# Side-chain swaps in a nanobody against an Lrp/AsnC regulator

The target was an archaeal Lrp/AsnC family transcriptional regulator.

Target sequence: MITCYVLINVESKHEEQVFKELYALKEVEGIQEVFGQYDIIIKTSAENITTLRKQVIEKIRGVRGVLHSTTLITAEGGR

Starting nanobody, numbered sequentially along the chain: QVQLQQSGGGLVQAGGSLRLSCAASGRTSDILEVGWFRQAPGKEREFVGGINLLIGDTTYADSVRGRFTISRDDAKATVYLQMNSLKPEDTAVYYCATGQWGTKTRSSPDNRIWGQGTQVTVSS

Backbone model:
Amino acid sequence: MITCYVLINVESKHEEQVFKELYALKEVEGIQEVFGQYDIIIKTSAENITTLRKQVIEKIRGVRGVLHSTTLITAEGGR
Amino acid sequence: QVQLQQSGGGLVQAGGSLRLSCAASGRTSDILEVGWFRQAPGKEREFVGGINLLIGDTTYADSVRGRFTISRDDAKATVYLQMNSLKPEDTAVYYCATGQWGTKTRSSPDNRIWGQGTQVTVSS
């Protein structure tokens, strides 16, 4: 089981809609609006990198209004 | 449970420097971003700057850019606000804050975990 954080930039005026859609994904274990260069951080987990990319990251990037996402994978299982 | 304990602050003459500390305890692995805010008497609380602890990026309000620097010490679970070239208009109570984790919550000023506040007074 690997844990990752997904840092997301959202198109202007889509913040609420994007947040609601991401919040509804069962794969999303934590979600937080943040300051600075990114708009949202998501915490999620998957069995392996292939599952993470295909079943989680693709869903996140498919939400209308997501401009960019960067995925950080931690070796410590949620550290 | 995350708690933020602030330290530093005080009285300094214009042009001087201070370093504020924001030390986290509890579930510190849940702290992914720390923001600094300030509130002067009779004014609304305003964003000063923030640090994304996952990537190390910092962001500053225009009013402090070039004068304030945010840094971290991961071993101490502490974030610092180095304030240089202080001006009387920087006088305020300074707060650090972080978002809540552990459950799906929308993070906002009302949902953040806040430090207790530190008075900074800059005399002319």

Every structure and every effect on binding described here was computed with a structure prediction model, and none was measured.

## CDR2 and CDR3 at the target's strands and loops

The first candidate made two CDR2 swaps, L54P and T58N. L54 lay against the target's Y5, L7, I41 and L72, while T58 had no lasting partner. The result was a poorer predicted binder, and the starting design remained the current lead. The model could not place the variant reliably. Proline may have shortened the reach to this hydrophobic patch or bent the loop, although neither swap was tested alone.

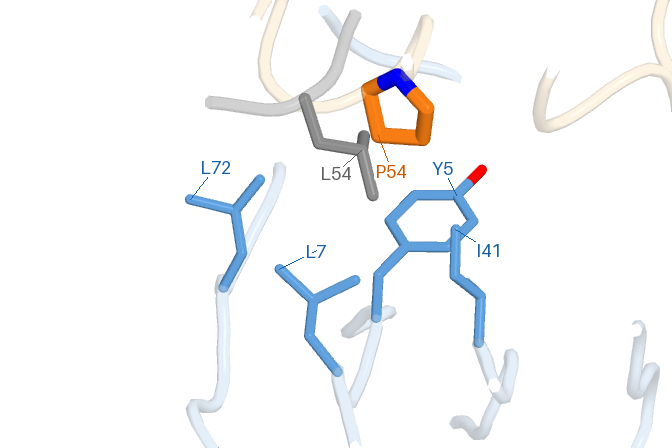
L54P near target Y5, L7, I41 and L72, with the old side chain gray, the new one orange and target residues blue. In every panel, a dashed line is a polar contact in that particular model; a bond that most other predictions lack is treated as absent in the text.

In CDR3, G102I added a side chain where glycine had made no consistent contact. Predicted affinity was essentially unchanged, and the swap was set aside. I102 met target F19, Y23 and I31 and formed a backbone hydrogen bond with I31. Elsewhere, binder W101 gained target I42, while binder L54 lost target I41. Added contacts alone did not ensure a better design.

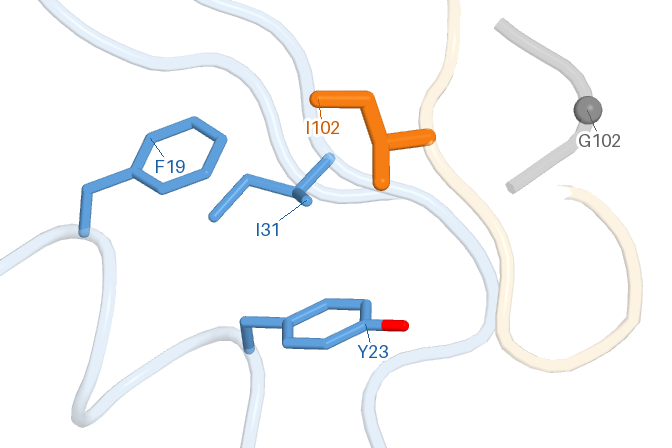
G102I with target F19, Y23 and I31, the old binder overlaid on the new pose.

R106S and S107P altered two more CDR3 residues. R106 had touched target F19 and formed a salt bridge with target E33, and S107 had rested on target Q32 and E33. The pair was computed to be neutral and was not kept. S106 had no regular partner, and P107 took over target Y23 from binder K104's side chain. The salt bridge therefore seemed dispensable.

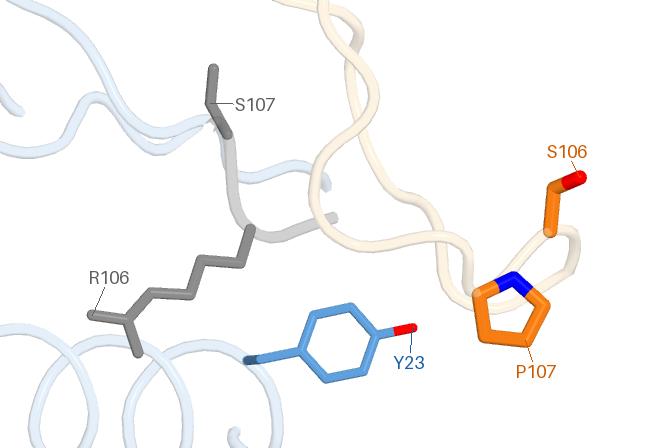
R106S and S107P with target Y23, the old binder overlaid on the new pose.

The next candidate combined L54D, at CDR2's hydrophobic contact, with D57N, whose aspartate had hydrogen-bonded to target Q37. Predicted affinity decreased, and both were discarded. No dependable binding mode emerged. Burying a carboxylate among nonpolar side chains is costly, which made L54D the likelier cause.

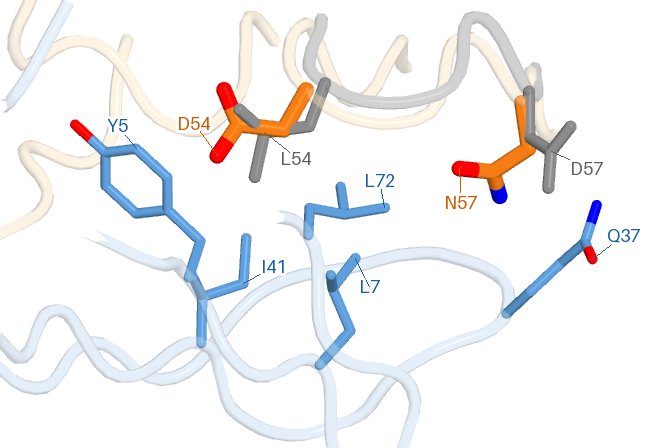
L54D and D57N overlaid on the earlier design's pose, with target Y5, L7, Q37, I41 and L72.

T103Y placed an aromatic ring at a CDR3 position with no stable target contact. This candidate was neither a better nor a poorer predicted binder, so the current lead stood. The tyrosine only grazed target E29 and G30, probably burying too little surface to matter.

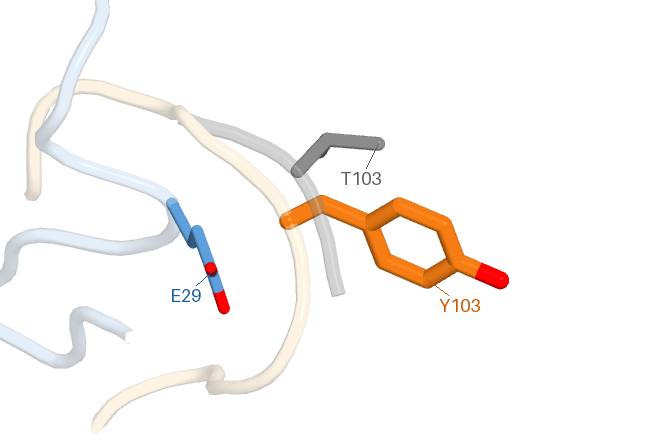
T103Y beside target E29.

D57E lengthened the CDR2 acid that hydrogen-bonded to target Q37. Predicted binding held level, and aspartate stayed. The glutamate lay against Q37 without that hydrogen bond, apparently an even exchange.

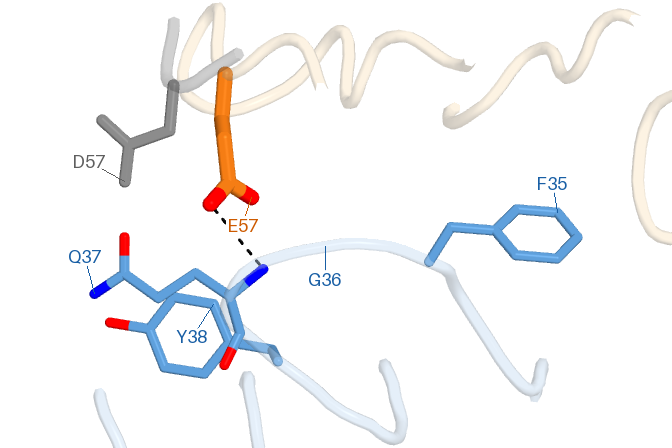
D57E with target F35, G36, Q37 and Y38.

Back in CDR3, T105N was paired with S107K. T105 had brushed target F19 and I31, and S107 had contacted target Q32 and E33. The swaps made no appreciable difference to predicted affinity and were dropped. N105 skimmed F19, K107 found no steady partner, and binder G102 gained a backbone hydrogen bond with target I31. Again, the serine's contacts appeared replaceable.

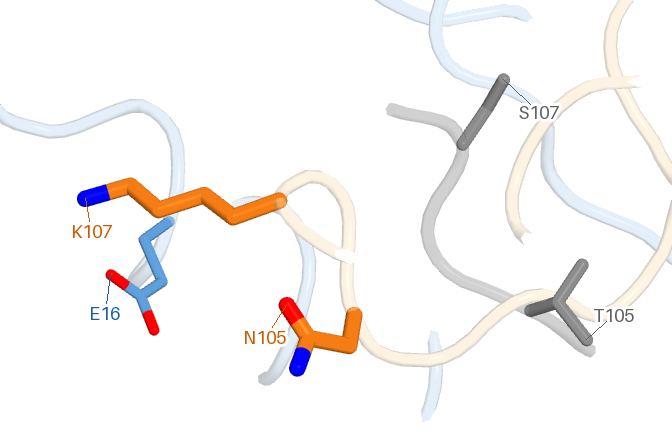
T105N and S107K with target E16, the old binder overlaid on the new pose.

G99L and G102I replaced two CDR3 glycines at once. G99 had only just reached target Q32, and G102 had no persistent contact. Together they were predicted to boost binding, and this candidate became the current lead.

L99 settled against target Q32, while I102 contacted target Y23, I31 and Q32 and paired its backbone with that of I31. Binder Q100 gained a backbone hydrogen bond to target Q32, although binder W101 lost touch with that residue. Binder L32 shifted from target Y5 to Q32 and V34. Since G102I alone had been neutral, the gain seemed to need L99, by itself or in cooperation with I102. Replacing flexible glycines may have steadied the loop along the target strand.

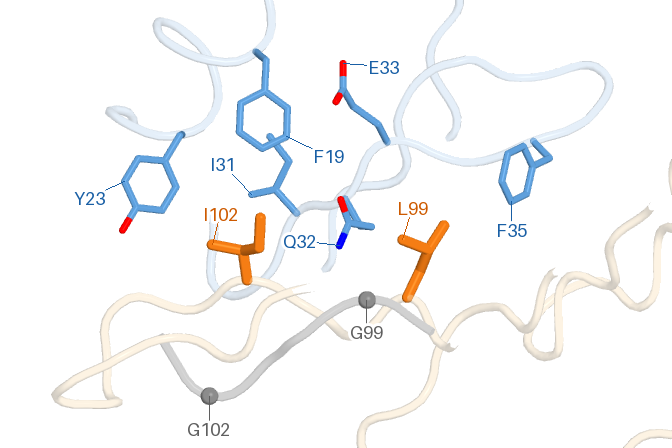
G99L and G102I with target F19, Y23, I31, Q32, E33 and F35, the old binder overlaid on the new pose.

## CDR1 and its neighbors along target residues 29–37

L32F in CDR1 was tried with D57Q in CDR2. L32 sat against target Q32 and V34, and D57 hydrogen-bonded to target Q37. The combination was computed to be unfavorable and was not adopted. Its placement on the target was uncertain. The ring may have crowded the leucine's site, but the lost charge at position 57 could also have contributed.

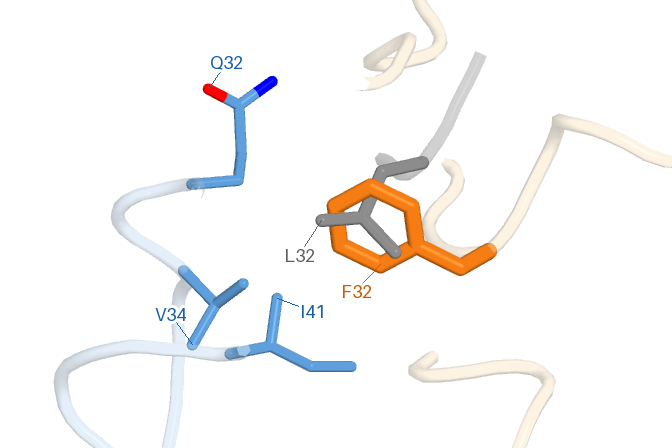
L32F with target Q32, V34 and I41.

Another candidate joined E33Y in CDR1 to T103L in CDR3. The binder's E33 lay on target V34 and F35 and hydrogen-bonded to the F35 backbone, whereas T103 lightly touched target Y23, E29 and G30. Predicted affinity decreased sharply, leaving the current lead in place. The model found no convincing complex. Loss of the glutamate's hydrogen bond was a plausible cause, though the swaps were not separated.

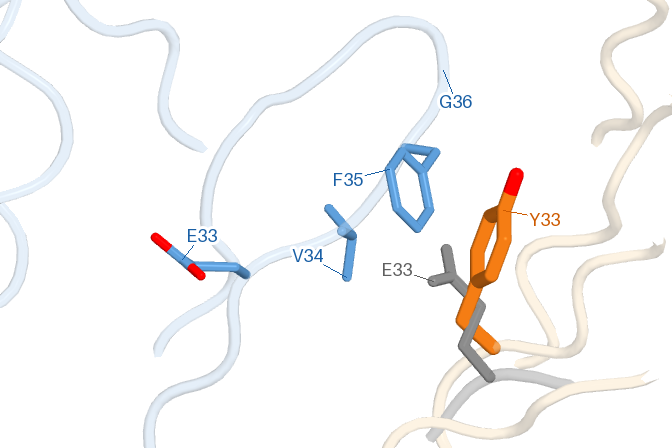
Binder E33Y with the target's E33, V34, F35 and G36.

Q100K and I102A changed the stretch of CDR3 beside the target strand. Q100 made a backbone hydrogen bond to target Q32, and I102 made one to I31 while touching target Y23, I31 and Q32. This was a far poorer predicted binder and was rejected. Its contacts could not be assigned with confidence. Alanine may have left too little nonpolar surface in the remodelled loop, or the added charge may have disturbed it.

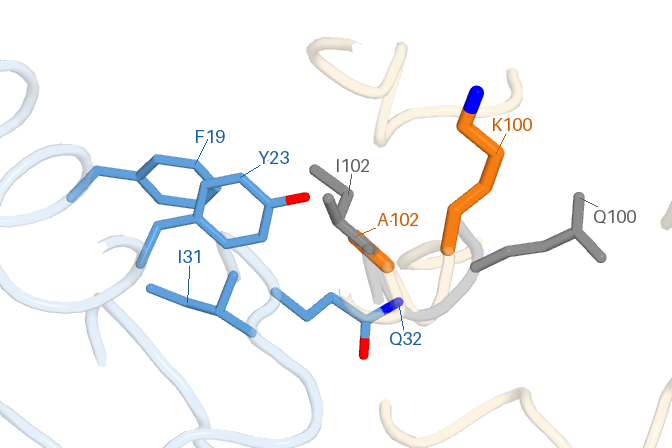
Q100K and I102A with target F19, Y23, I31 and Q32.

E33V and T103A put smaller, nonpolar residues in place of the CDR1 glutamate bonded to target F35 and the loosely engaged CDR3 threonine. They were predicted to diminish binding greatly, and neither was retained. The variant had no well-defined position on the target. A valine side chain cannot accept a hydrogen bond, which again cast suspicion on position 33.

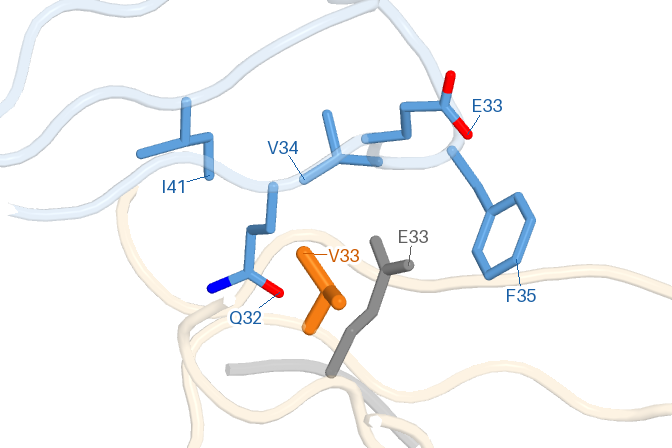
Binder E33V with the target's Q32, E33, V34, F35 and I41.

## The middle of CDR3

T103Y returned, now with T105D. T103 had marginal contacts with target Y23, E29 and G30, and T105 had none that persisted. Predicted affinity increased, and both swaps entered the current lead. Y103 rested on target G30, where the lack of a side chain can let a ring approach the backbone. Binder K104 gained contact with target V28 and a backbone hydrogen bond with target E29.

D105 still had no partner, so any contribution from it was probably indirect, through loop shape or charge. T103Y had been neutral in the starting design, and the difference could have come from D105 or from the earlier glycine replacements.

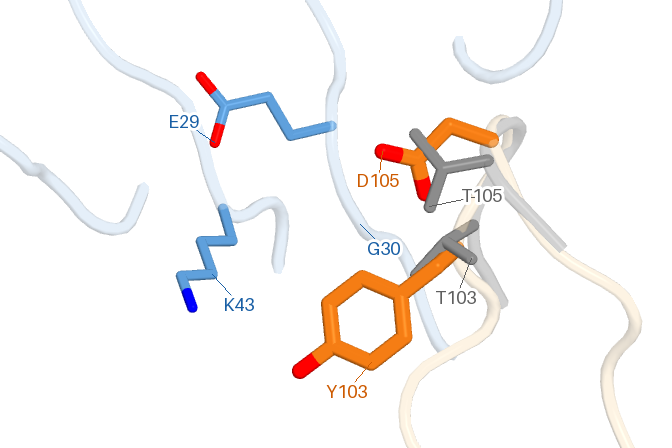
T103Y and T105D with target E29, G30 and K43.

I102T exchanged the isoleucine that lay on target I31, and paired with its backbone, for a smaller, polar residue. The swap was computed to be strongly unfavorable, so isoleucine stayed. No trustworthy arrangement of the complex was obtained. Both residues branch at the beta carbon, suggesting that this version of the loop depended on nonpolar bulk, even though the starting loop had managed with glycine.

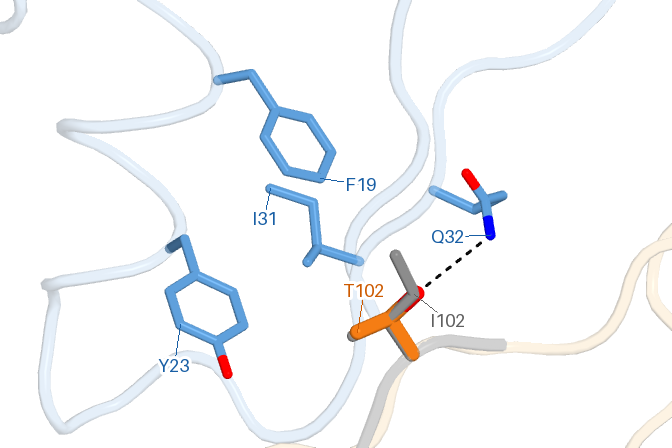
I102T with target F19, Y23, I31 and Q32.

At the same contact with target I31, I102L preserved size and hydrophobicity but moved the branch point. It gave a poorer predicted binder and was not carried forward. L102 kept the backbone hydrogen bond and touched target I31 and Q32. Binder I55 reached target L7 and binder T59 bonded to the target's G36 backbone, but binder F37 and L99 both lost target F35. Side-chain shape may have altered how the whole nanobody sat.

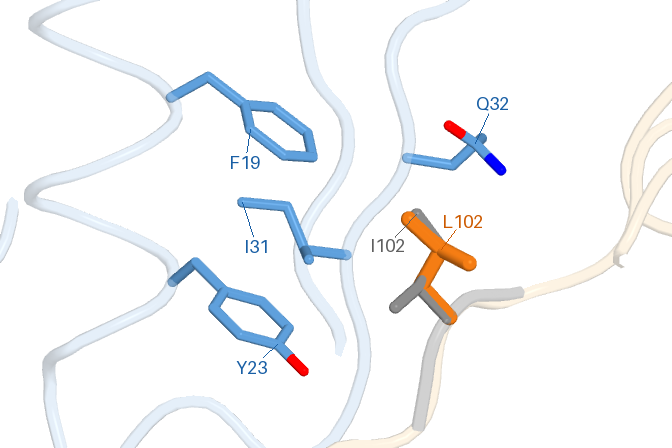
I102L with target F19, Y23, I31 and Q32.

## Around the target's F35–Y38 loop

E33H and Y103H introduced histidines in place of the CDR1 glutamate on target V34 and F35 and the CDR3 tyrosine on target G30. A large decrease in predicted affinity followed, and the current lead was unchanged. The model did not settle on a binding mode. Histidine probably could not reproduce the glutamate's hydrogen-bond geometry, although losing Y103 may have added to the cost.

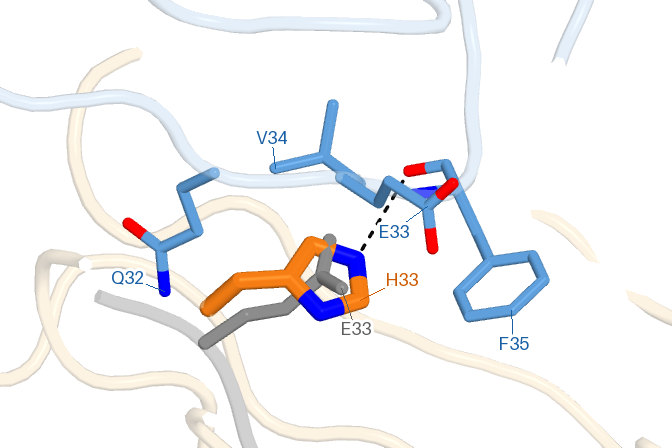
Binder E33H with the target's Q32, E33, V34 and F35.

D57E was then repeated in the current lead, where the CDR2 aspartate scarcely reached target Q37. It was computed to be favorable and was kept. E57 lay against target G36 and Q37 and hydrogen-bonded to the Q37 backbone. Binder I55 gained target L7 and binder I102 gained target Q32, while binder F37 and L99 lost target F35.

The extra methylene apparently bridged a gap absent from the starting design, where aspartate had already made a hydrogen bond. The same F35 contacts had been lost with I102L, so their loss alone did not explain that earlier result.

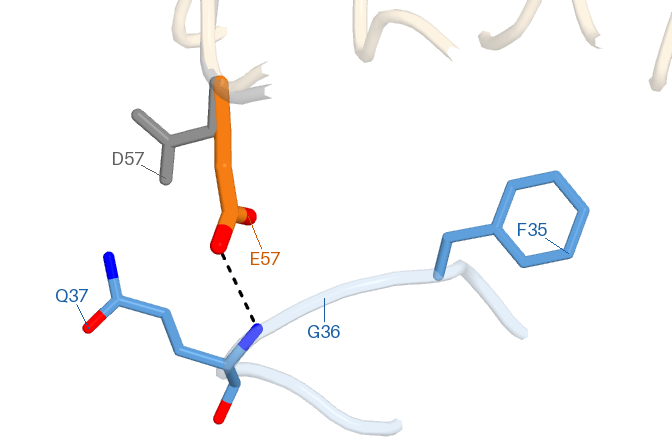
D57E with target F35, G36 and Q37.

E33F, made alone, replaced the CDR1 glutamate that touched target V34 and F35 and bonded to the F35 backbone. It was predicted to diminish binding, and glutamate was retained. F33 still touched F35 but lost V34 and the hydrogen bond. Binder L99 regained target F35, and binder I102 lost target Q32. Aromatic contact seemed an inadequate substitute for the polar interaction, consistent with the candidates carrying tyrosine, valine or histidine here.

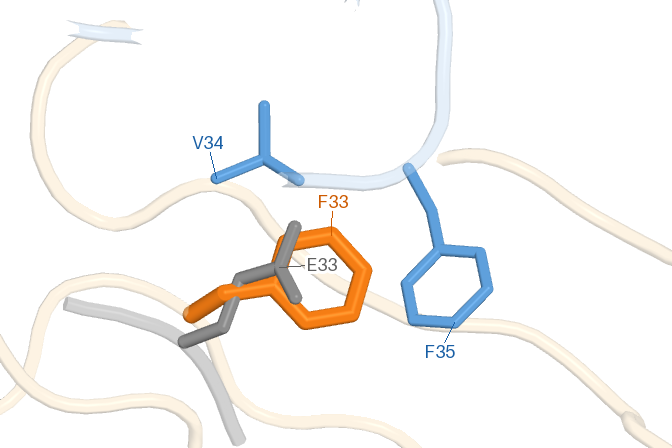
Binder E33F with target V34 and F35.

## The interface as a whole

The best design carried D57E, G99L, G102I, T103Y and T105D. It was a far better predicted binder than the starting nanobody, and its interface was modelled with moderate confidence.

Final sequence: QVQLQQSGGGLVQAGGSLRLSCAASGRTSDILEVGWFRQAPGKEREFVGGINLLIGETTYADSVRGRFTISRDDAKATVYLQMNSLKPEDTAVYYCATLQWIYKDRSSPDNRIWGQGTQVTVSS

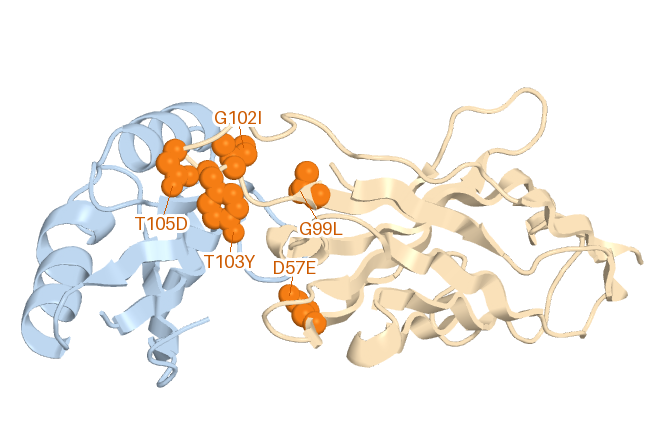
The final complex, with the target pale blue, the binder pale orange and side chains that differ from the start shown as orange spheres.

The predictions favored a CDR3 that ran along target E29–Q32, making backbone hydrogen bonds through binder positions 100, 102 and 104. Leucine at 99 together with isoleucine at 102 suited this arrangement, as did Y103 together with D105. Binder W101, never varied, covered a patch including target Y5 and I41–K43.

At the target's F35–Q37 backbone, the model preferred glutamates at binder positions 33 and 57, the latter only after CDR3 had changed. Binder L32, L54 and I55 supplied aliphatic contacts with the target's strands, while binder F47 and R112 lay against target F35.

The predictions argued against replacing binder E33 with aromatic or nonpolar residues, and against smaller, polar or differently branched replacements for I102 in the remodelled loop. Paired swaps gave weaker grounds for avoiding proline or aspartate at 54 and phenylalanine at 32. Positions 106 and 107 tolerated the changes tried in the starting design and appeared to carry little of the predicted binding.